A binder for this archaeal metal-binding protein faces a mixed chemical surface. The site is mostly helix, with an adjoining loop, and its nonpolar side chains lie among polar and charged groups that are costly to strip of water unless they find new partners.

Target sequence: MGMQKDELIQLHTLMIQLRAYIEGTCGNDGSSFKEYEELDVTPYHIYKSKREHALAVFTLGKGIAQLLSHKGYPGFDKLSVRLQQMSERFKAPKQKQQL

Starting nanobody (VHH): QVQLVESGGGLVQPGGSLRLSCVASGFTFSEKGLYATGWFRQAPGKEREGLSRIIEGLFPLTSYSDSVKGRFTISRDNAKNTVYLQMNSLKPEDTAVYYCARQNILRKPSEGIAYWGQGTQVTVSS

Backbone model:
């Protein structure tokens, strides 16, 4: 995907707006967005990398799917797993991890 | 200096309607905004209750509490930098001071309130 950085930051912003809508409509569960919050990457961080913003977008998507699953909407548990899998390629390499 | 100023409150009979306005100054609503504007109310002796909110941005993404869904409508006019609450089918239990507030949507909802208005009184009474 040849997305420009500014387009990716705009997508990140829209995902936050979607999160706020879903939380306002369905409530929240206190846990589905913890991983996103721990990234400490927001659309205001315009100098963070495309990788960091892409990770944030997929992590937000996963959080939305988790919340909808916890609220009983069918199919979102599988979507959450898929979004988690897609996010993995954007995580920073671990410095001390040996295999 | 960021301000939110509510207006449009007053005395109304049961079954009546009012439209509240929340005029923003010191900032403008934005298509790329990371905020929402919400309406809240507080009756004497009760805790402040969230009623409705509208997300800043291109689409008017709105949500409502069960207590007002179907009777109240939130809307936004970006040209006037104003958010409205249309209140229909008013009941005596809707009597309260009504507030608008701007909420940061980057964090958990409980961490998100940035600014409050001063409030406008709505009284529903025969």
């Amino acid at each position: 995907m040849g997305m420009q950085k500014d387009e990716l930051i705009q997508l990140h912003t829209l995902m936050i707006q979607l999160r706020a809508y879903i939380e306002g409509t369905c409530g929240n569960d206190g846990s589905s967005f913890k991983e996103y919050e721990e990234l400490d990457v927001t659309p205001y961080h315009i100098y963070k990398s495309k990788r960091e913003h892409a990770l944030a977008v997929f992590t937000l998507g996963k959080g939305i799917a988790q919340l909808l699953s916890h609220k009983g909407y069918p199919g979102f548990d599988k979507l959450s797993v898929r979004l988690q899998q897609m996010s993995e390629r954007f995580k920073a390499p671990k410095q001390k991890q040996q295999l | 200096q960021v301000q939110l100023v509510e207006s449009g409150g007053g005395l109304v009979q049961p079954g009546g309607s009012l439209r509240l306005s929340c005029v923003a100054s010191g900032f403008t609503f934005s298509e790329k905004g990371l905020y929402a504007t919400g309406w809240f109310r507080q009756a004497p002796g009760k805790e402040r209750e969230g009623l409705s909110r509208i997300i800043e941005g291109l689409f008017p993404l709105t949500s409502y509490s069960d207590s007002v869904k179907g009777r109240f409508t939130i809307s936004r006019d970006n040209a006037k930098n104003t958010v409205y609450l249309q209140m229909n089918s008013l009941k005596p239990e809707d009597t309260a001071v009504y507030y608008c507030a701007r909420q940061n949507i980057l964090r958990k909802p409980s961490e998100g309130i940035a600014y409050w208005g001063q409030g406008t009184q709505v009284t529903v009474s025969s």

Nothing here is measured in a lab: structures and outcomes alike are computed. Numbering is sequential along each chain and follows no antibody scheme. Every replacement is made in the binder and compared with the running best, initially the starting design.

## Trial 1: position 61

Is leucine 61 to tyrosine positive, negative, or null for affinity?

Prediction: Strongly negative, most likely. In CDR2, Leu61 rests against target Tyr21, whereas the variant has no reliable bound arrangement. The larger, rigid ring may not fit where leucine does.

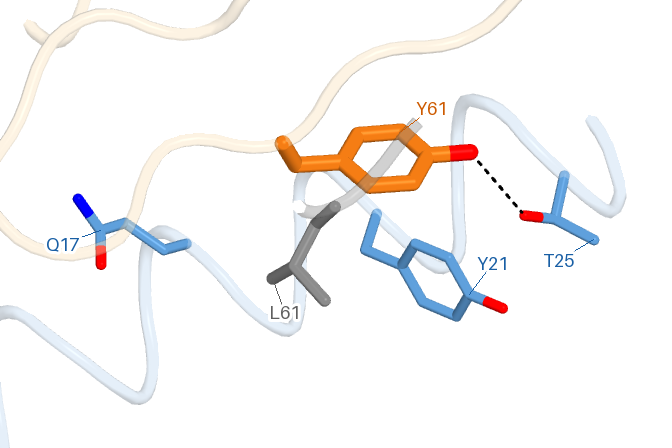
Leucine 61 (old side chain, gray) to tyrosine (new, orange), with target Gln17, Tyr21 and Thr25 in blue. Each close-up shows one of several predicted models, with close polar atoms joined by dashes; the text goes by what most predictions agree on, which may be fewer bonds.

## Trial 2: position 34

What is the verdict on leucine 34 to threonine?

Prediction: Neutral. This CDR1 residue trades target Thr13, Ile16, Pro43 and Tyr44 for Gln17. Other contacts shift too, and gains such as a hydrogen bond from binder Asn104 to target Tyr44 may offset the losses. Leucine stays.

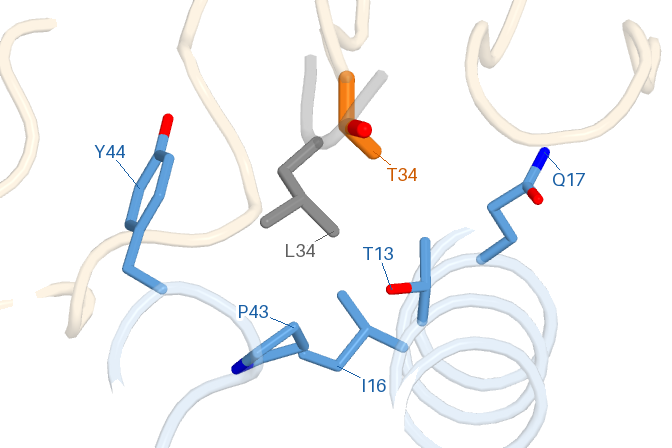
Leucine 34 to threonine, with target Thr13, Ile16, Gln17, Pro43 and Tyr44.

## Trial 3: position 107

Does arginine 107 to glutamine leave the target bound more firmly than the running best does?

Prediction: No, about as firmly. Arg107 in CDR3 only grazes target Arg19 and Glu37, and glutamine makes no lasting contact, so the charge seems dispensable.

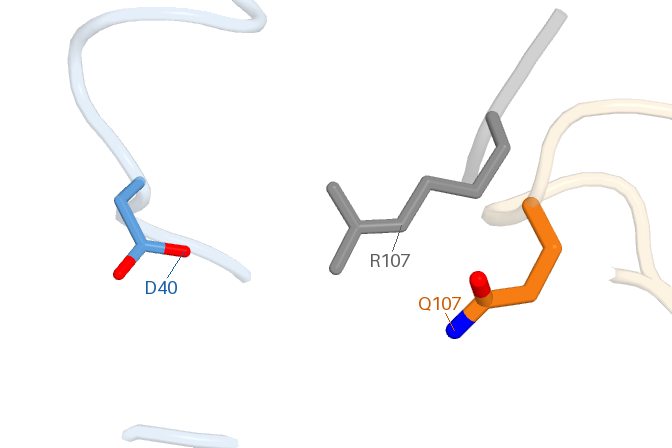
Arginine 107 to glutamine, with target Asp40.

## Trial 4: position 33

Is the glycine 33 to histidine variant worth synthesizing for tighter binding?

Prediction: Probably not; binding looks unchanged. Gly33 in CDR1 makes a backbone hydrogen bond to target Gln17, while histidine merely brushes target Tyr44. New packing between binder Ile55 and target Tyr21 may compensate.

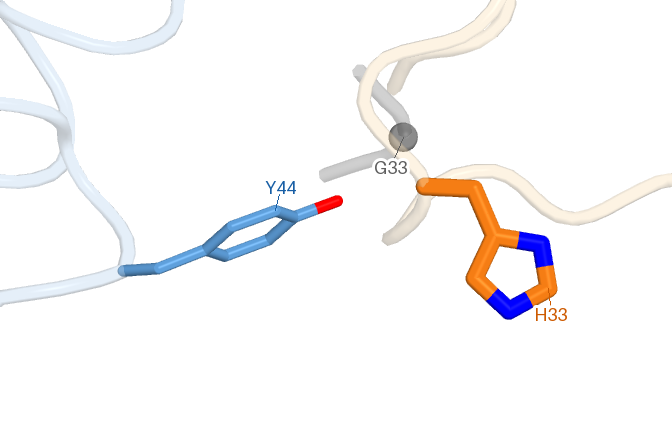
Glycine 33 to histidine, with target Tyr44.

## Trial 5: position 34

Is the leucine 34 to asparagine variant likely to gain or lose affinity?

Prediction: Likely to lose a great deal. Leucine's contacts with target Thr13, Ile16, Pro43 and Tyr44 give way to an uncertain placement of the binder. An amide may be too polar for this patch, whereas the tolerated threonine retains a methyl group.

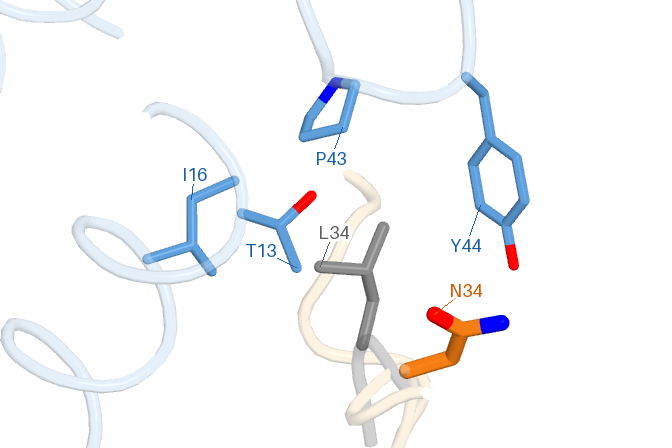
Leucine 34 to asparagine, with target Thr13, Ile16, Pro43 and Tyr44.

## Trial 6: position 35

Is tyrosine 35 to methionine positive, negative, or null for affinity?

Prediction: Null, most likely. Tyr35 in CDR1 hardly reaches target Tyr44, and methionine finds no steady partner. The ring apparently adds little to the interface.

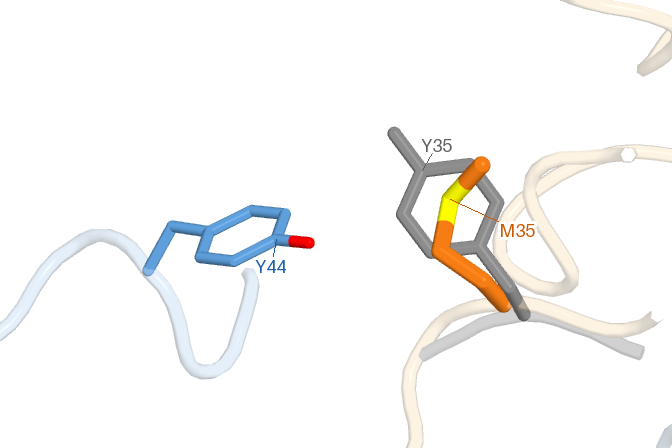
Tyrosine 35 to methionine, with target Tyr44.

## Trial 7: position 55

What is the verdict on isoleucine 55 to glutamate?

Prediction: Highly detrimental. Ile55 in CDR2 lies against target Gln17 and Ala20, and with glutamate no dependable complex emerges. Burying a charge beside alanine's methyl group is probably costly.

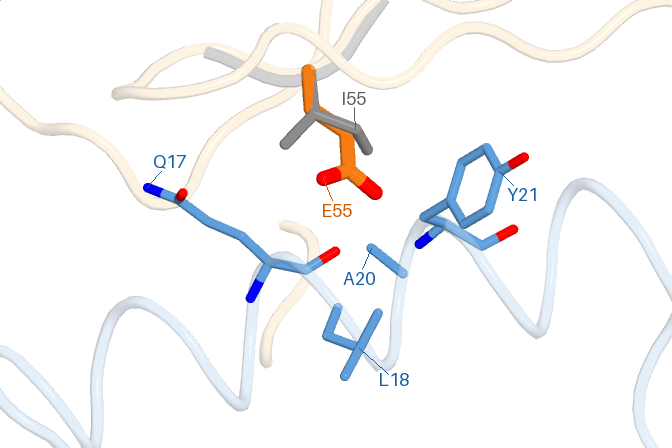
Isoleucine 55 to glutamate, overlaid on the earlier design's pose, with target Gln17, Leu18, Ala20 and Tyr21.

## Trial 8: position 55

Does isoleucine 55 to threonine leave the target bound more firmly?

Prediction: No, far less firmly. Threonine keeps isoleucine's branching, yet no convincing interface replaces the packing against target Gln17 and Ala20. Together with the glutamate result, this suggests a need for nonpolar bulk.

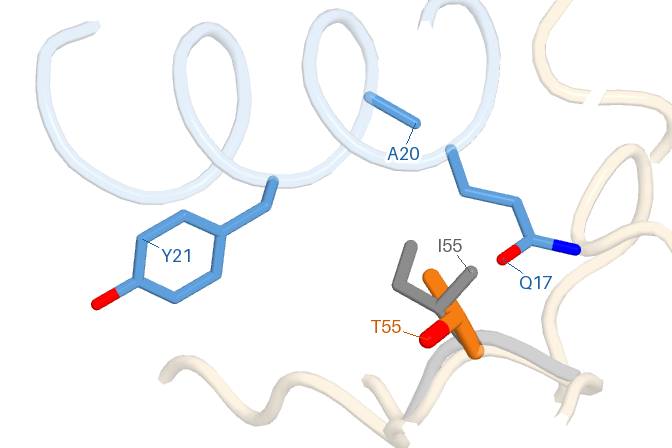
Isoleucine 55 to threonine, overlaid on the earlier design's pose, with target Gln17, Ala20 and Tyr21.

## Trial 9: position 105

Is the isoleucine 105 to glutamate variant worth synthesizing for tighter binding?

Prediction: No, it probably binds much worse. Ile105 in CDR3 covers target Ile16, Gln17 and Ala20, while the variant cannot be placed with confidence. Those target residues offer no positive charge to balance a carboxylate, which may explain the loss.

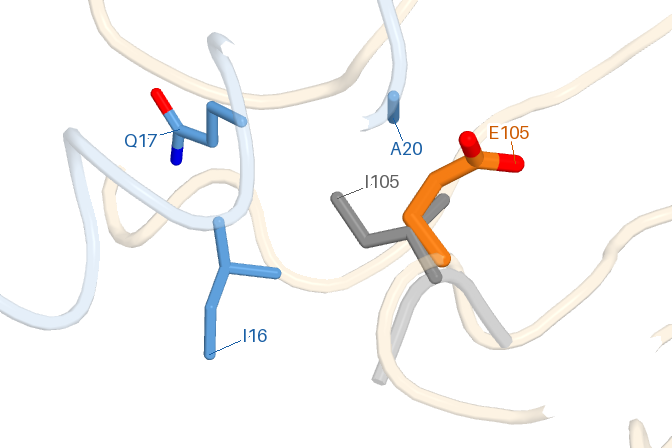
Isoleucine 105 to glutamate, overlaid on the earlier design's pose, with target Ile16, Gln17 and Ala20.

## Trial 10: position 106

Is the leucine 106 to alanine variant likely to gain or lose affinity?

Prediction: Likely to gain. Leu106 in CDR3 touches target Ile16, Thr42 and Tyr44, and alanine keeps only Tyr44. Binder Asn104 gains a hydrogen bond to that tyrosine, while binder Ile105 loses contact with target Gln17. The smaller side chain may let the loop settle more comfortably despite touching less. This variant becomes the running best.

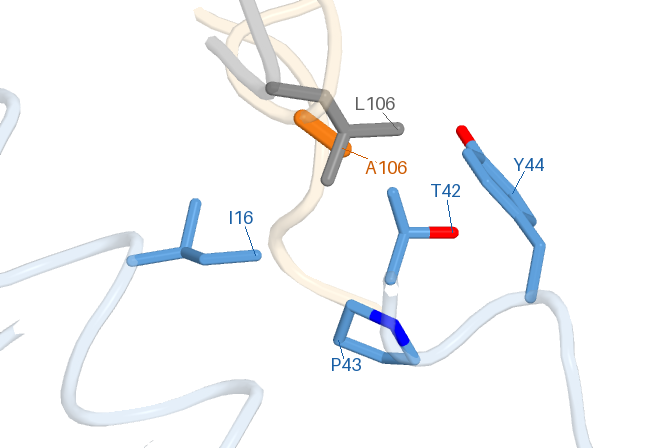
Leucine 106 to alanine, with target Ile16, Thr42, Pro43 and Tyr44.

## Trial 11: position 108

Is lysine 108 to tyrosine positive, negative, or null for affinity?

Prediction: Null, most likely. Either side chain at this CDR3 position leans on target Glu37, suggesting that the contact depends little on opposite charges. Lysine stays.

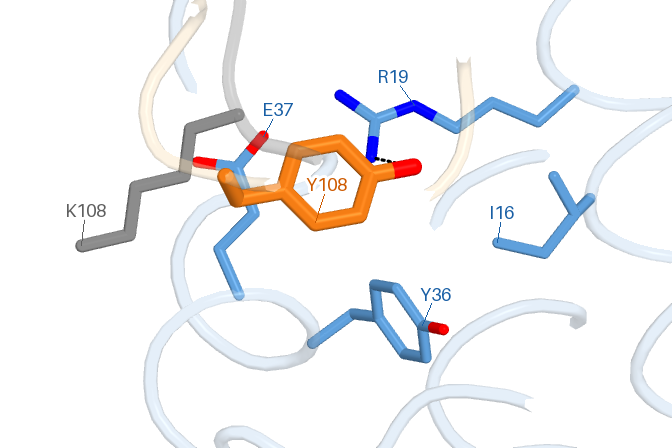
Lysine 108 to tyrosine, with target Ile16, Arg19, Tyr36 and Glu37.

## Trial 12: position 61

With binder Ala106 in place, what is the verdict on leucine 61 to tyrosine?

Prediction: Detrimental. Leucine now meets target Gln17 and Tyr21, but tyrosine retains only Tyr21. The penalty is milder than in trial 1, though it again suggests a poorer fit for the ring.

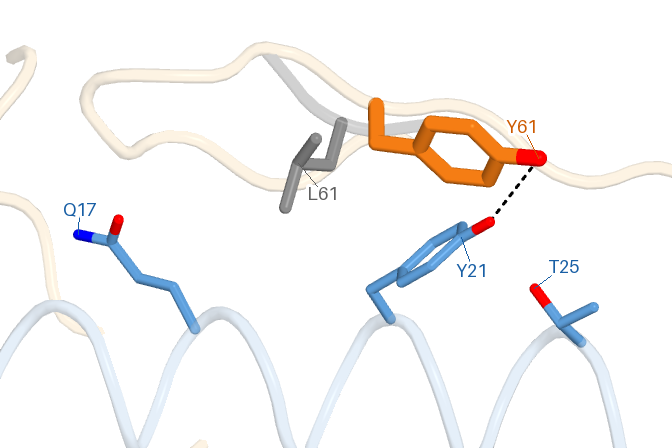
Leucine 61 to tyrosine, with target Gln17, Tyr21 and Thr25.

## Trial 13: position 109

Does proline 109 to arginine leave the target bound more firmly?

Prediction: No, about as firmly. Pro109 in CDR3 skims target Arg19 and Glu37. Arginine brings a like charge near that Arg19 without evident cost, perhaps because water screens the repulsion. Proline stays.

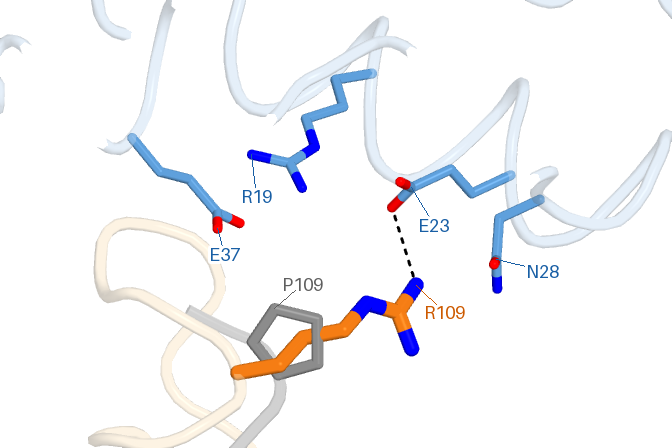
Proline 109 to arginine, with target Arg19, Glu23, Asn28 and Glu37.

## Trial 14: position 53

Is the arginine 53 to asparagine variant worth synthesizing for tighter binding?

Prediction: No, it probably binds much worse. Arg53 in CDR2 rests on target Ala20 and hydrogen-bonds to its backbone, whereas the variant has no well-defined binding mode. Asparagine can also donate hydrogen bonds but is probably too short to reach.

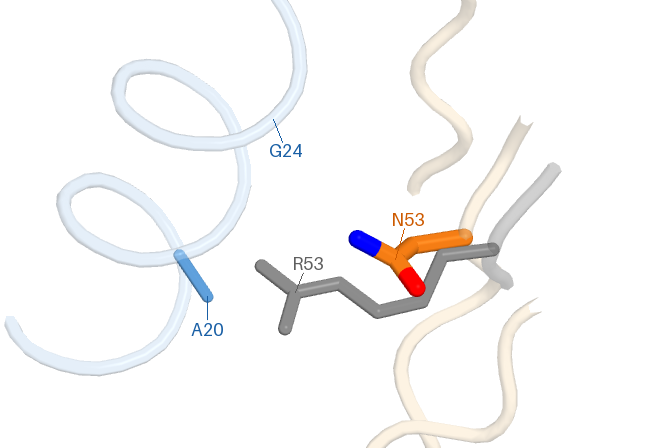
Arginine 53 to asparagine, with target Ala20 and Gly24.

## Trial 15: position 34

With binder Ala106 in place, is leucine 34 to asparagine likely to raise or lower affinity?

Prediction: Likely to lower it sharply. Leucine sits against target Thr13, Pro43 and Tyr44, which asparagine only grazes. Target Tyr44 also loses its contacts with binder Asn104 and Ala106, the latter now touching target Thr42. As in trial 5, the amide seems a poor substitute for hydrocarbon.

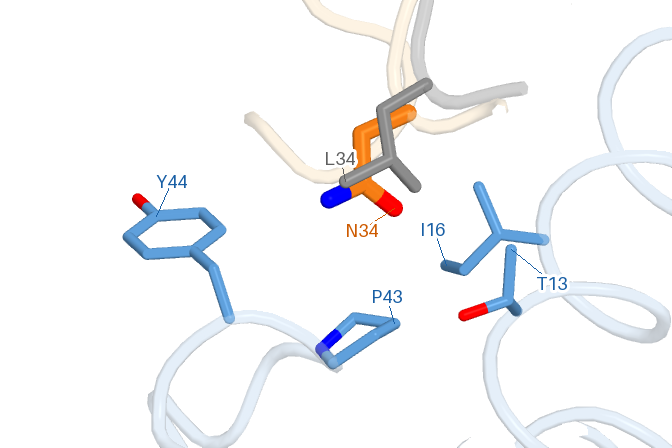
Leucine 34 to asparagine, with target Thr13, Ile16, Pro43 and Tyr44.

## Trial 16: position 37

Is threonine 37 to aspartate positive, negative, or null for affinity?

Prediction: Strongly positive, most likely. Neither side chain at this CDR1 position steadily touches the target, so direct contact does not explain the result.

Elsewhere, backbone hydrogen bonds form from binder Leu34 to target Tyr44 and from binder Ile55 to target Gln17, and binder Leu58 reaches target Gln10. Binder Gly33, Leu61 and Asn104 lose their respective contacts with target Gln17, Tyr21 and Tyr44. Aspartate may act indirectly by reshaping the loops. This variant becomes the running best.

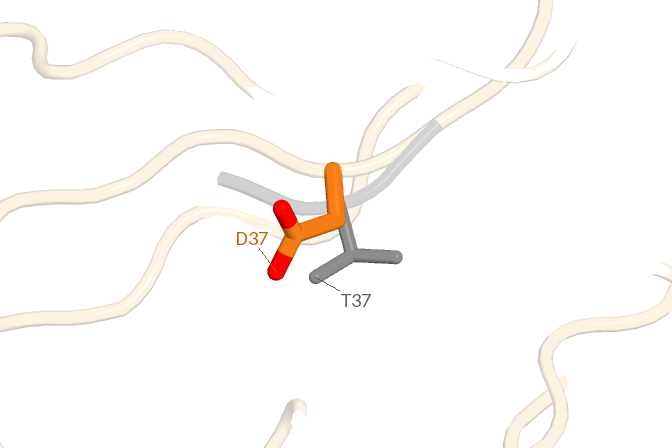
Threonine 37 to aspartate, with no target residue close enough to draw.

## Trial 17: position 55

What is the verdict on isoleucine 55 to asparagine?

Prediction: Highly detrimental. Ile55 now nestles against target Gln17, Ala20 and Tyr21, with a backbone hydrogen bond to that glutamine. Asparagine yields no trustworthy complex, presumably because, like glutamate and threonine, it offers too little nonpolar surface.

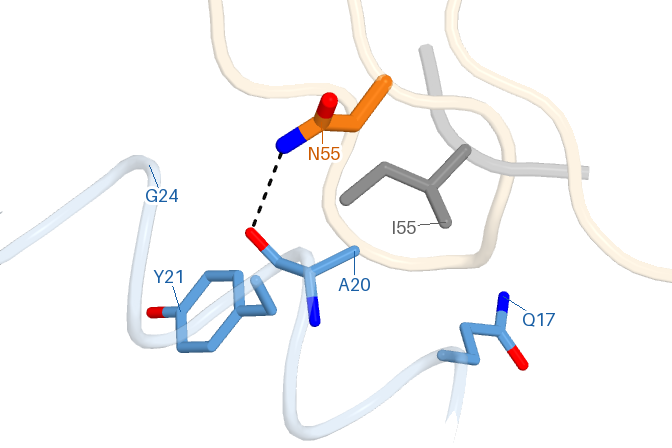
Isoleucine 55 to asparagine, with target Gln17, Ala20, Tyr21 and Gly24.

## What the target wants

The overall best design carries leucine 106 to alanine and threonine 37 to aspartate. Its interface is confidently modelled, and it is predicted to bind far better than the start.

Final sequence: QVQLVESGGGLVQPGGSLRLSCVASGFTFSEKGLYADGWFRQAPGKEREGLSRIIEGLFPLTSYSDSVKGRFTISRDNAKNTVYLQMNSLKPEDTAVYYCARQNIARKPSEGIAYWGQGTQVTVSS

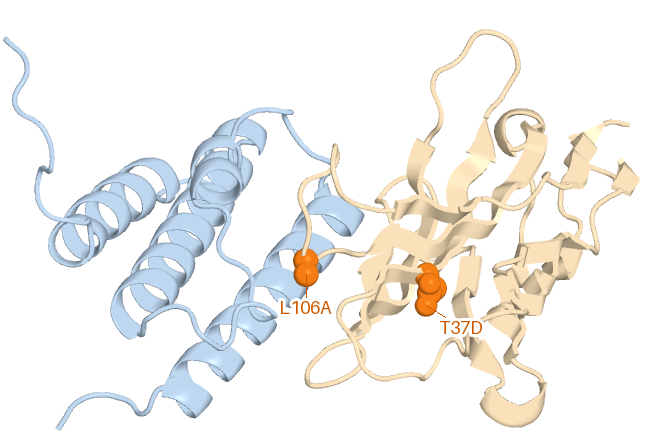
The final complex, with the target pale blue, the binder pale orange, and the replaced side chains Asp37 and Ala106 as orange spheres.

The predictions favor nonpolar side chains at the heart of the interface: binder Leu34 against target Thr13, Ile16, Pro43 and Tyr44, binder Ile55 against target Gln17, Ala20 and Tyr21, and binder Ile105 against target Ile16 and Ala20. They also favor a long hydrogen-bond donor, binder Arg53, for the backbone of target Ala20. In the final model, target Gln17 has backbone hydrogen bonds with binder Ile55, Leu58 and Phe59, though positions 58 and 59 are untested.

Around this core, the predictions prefer leucine over tyrosine at binder position 61, the smaller alanine at 106, and aspartate at 37, whose benefit appears indirect. The replacements tried at 33, 35 and 107 to 109 make little difference. The changes to avoid, on these predictions, are polar or charged residues at 55, glutamate at 105, tyrosine at 61, and asparagine at 34 or 53.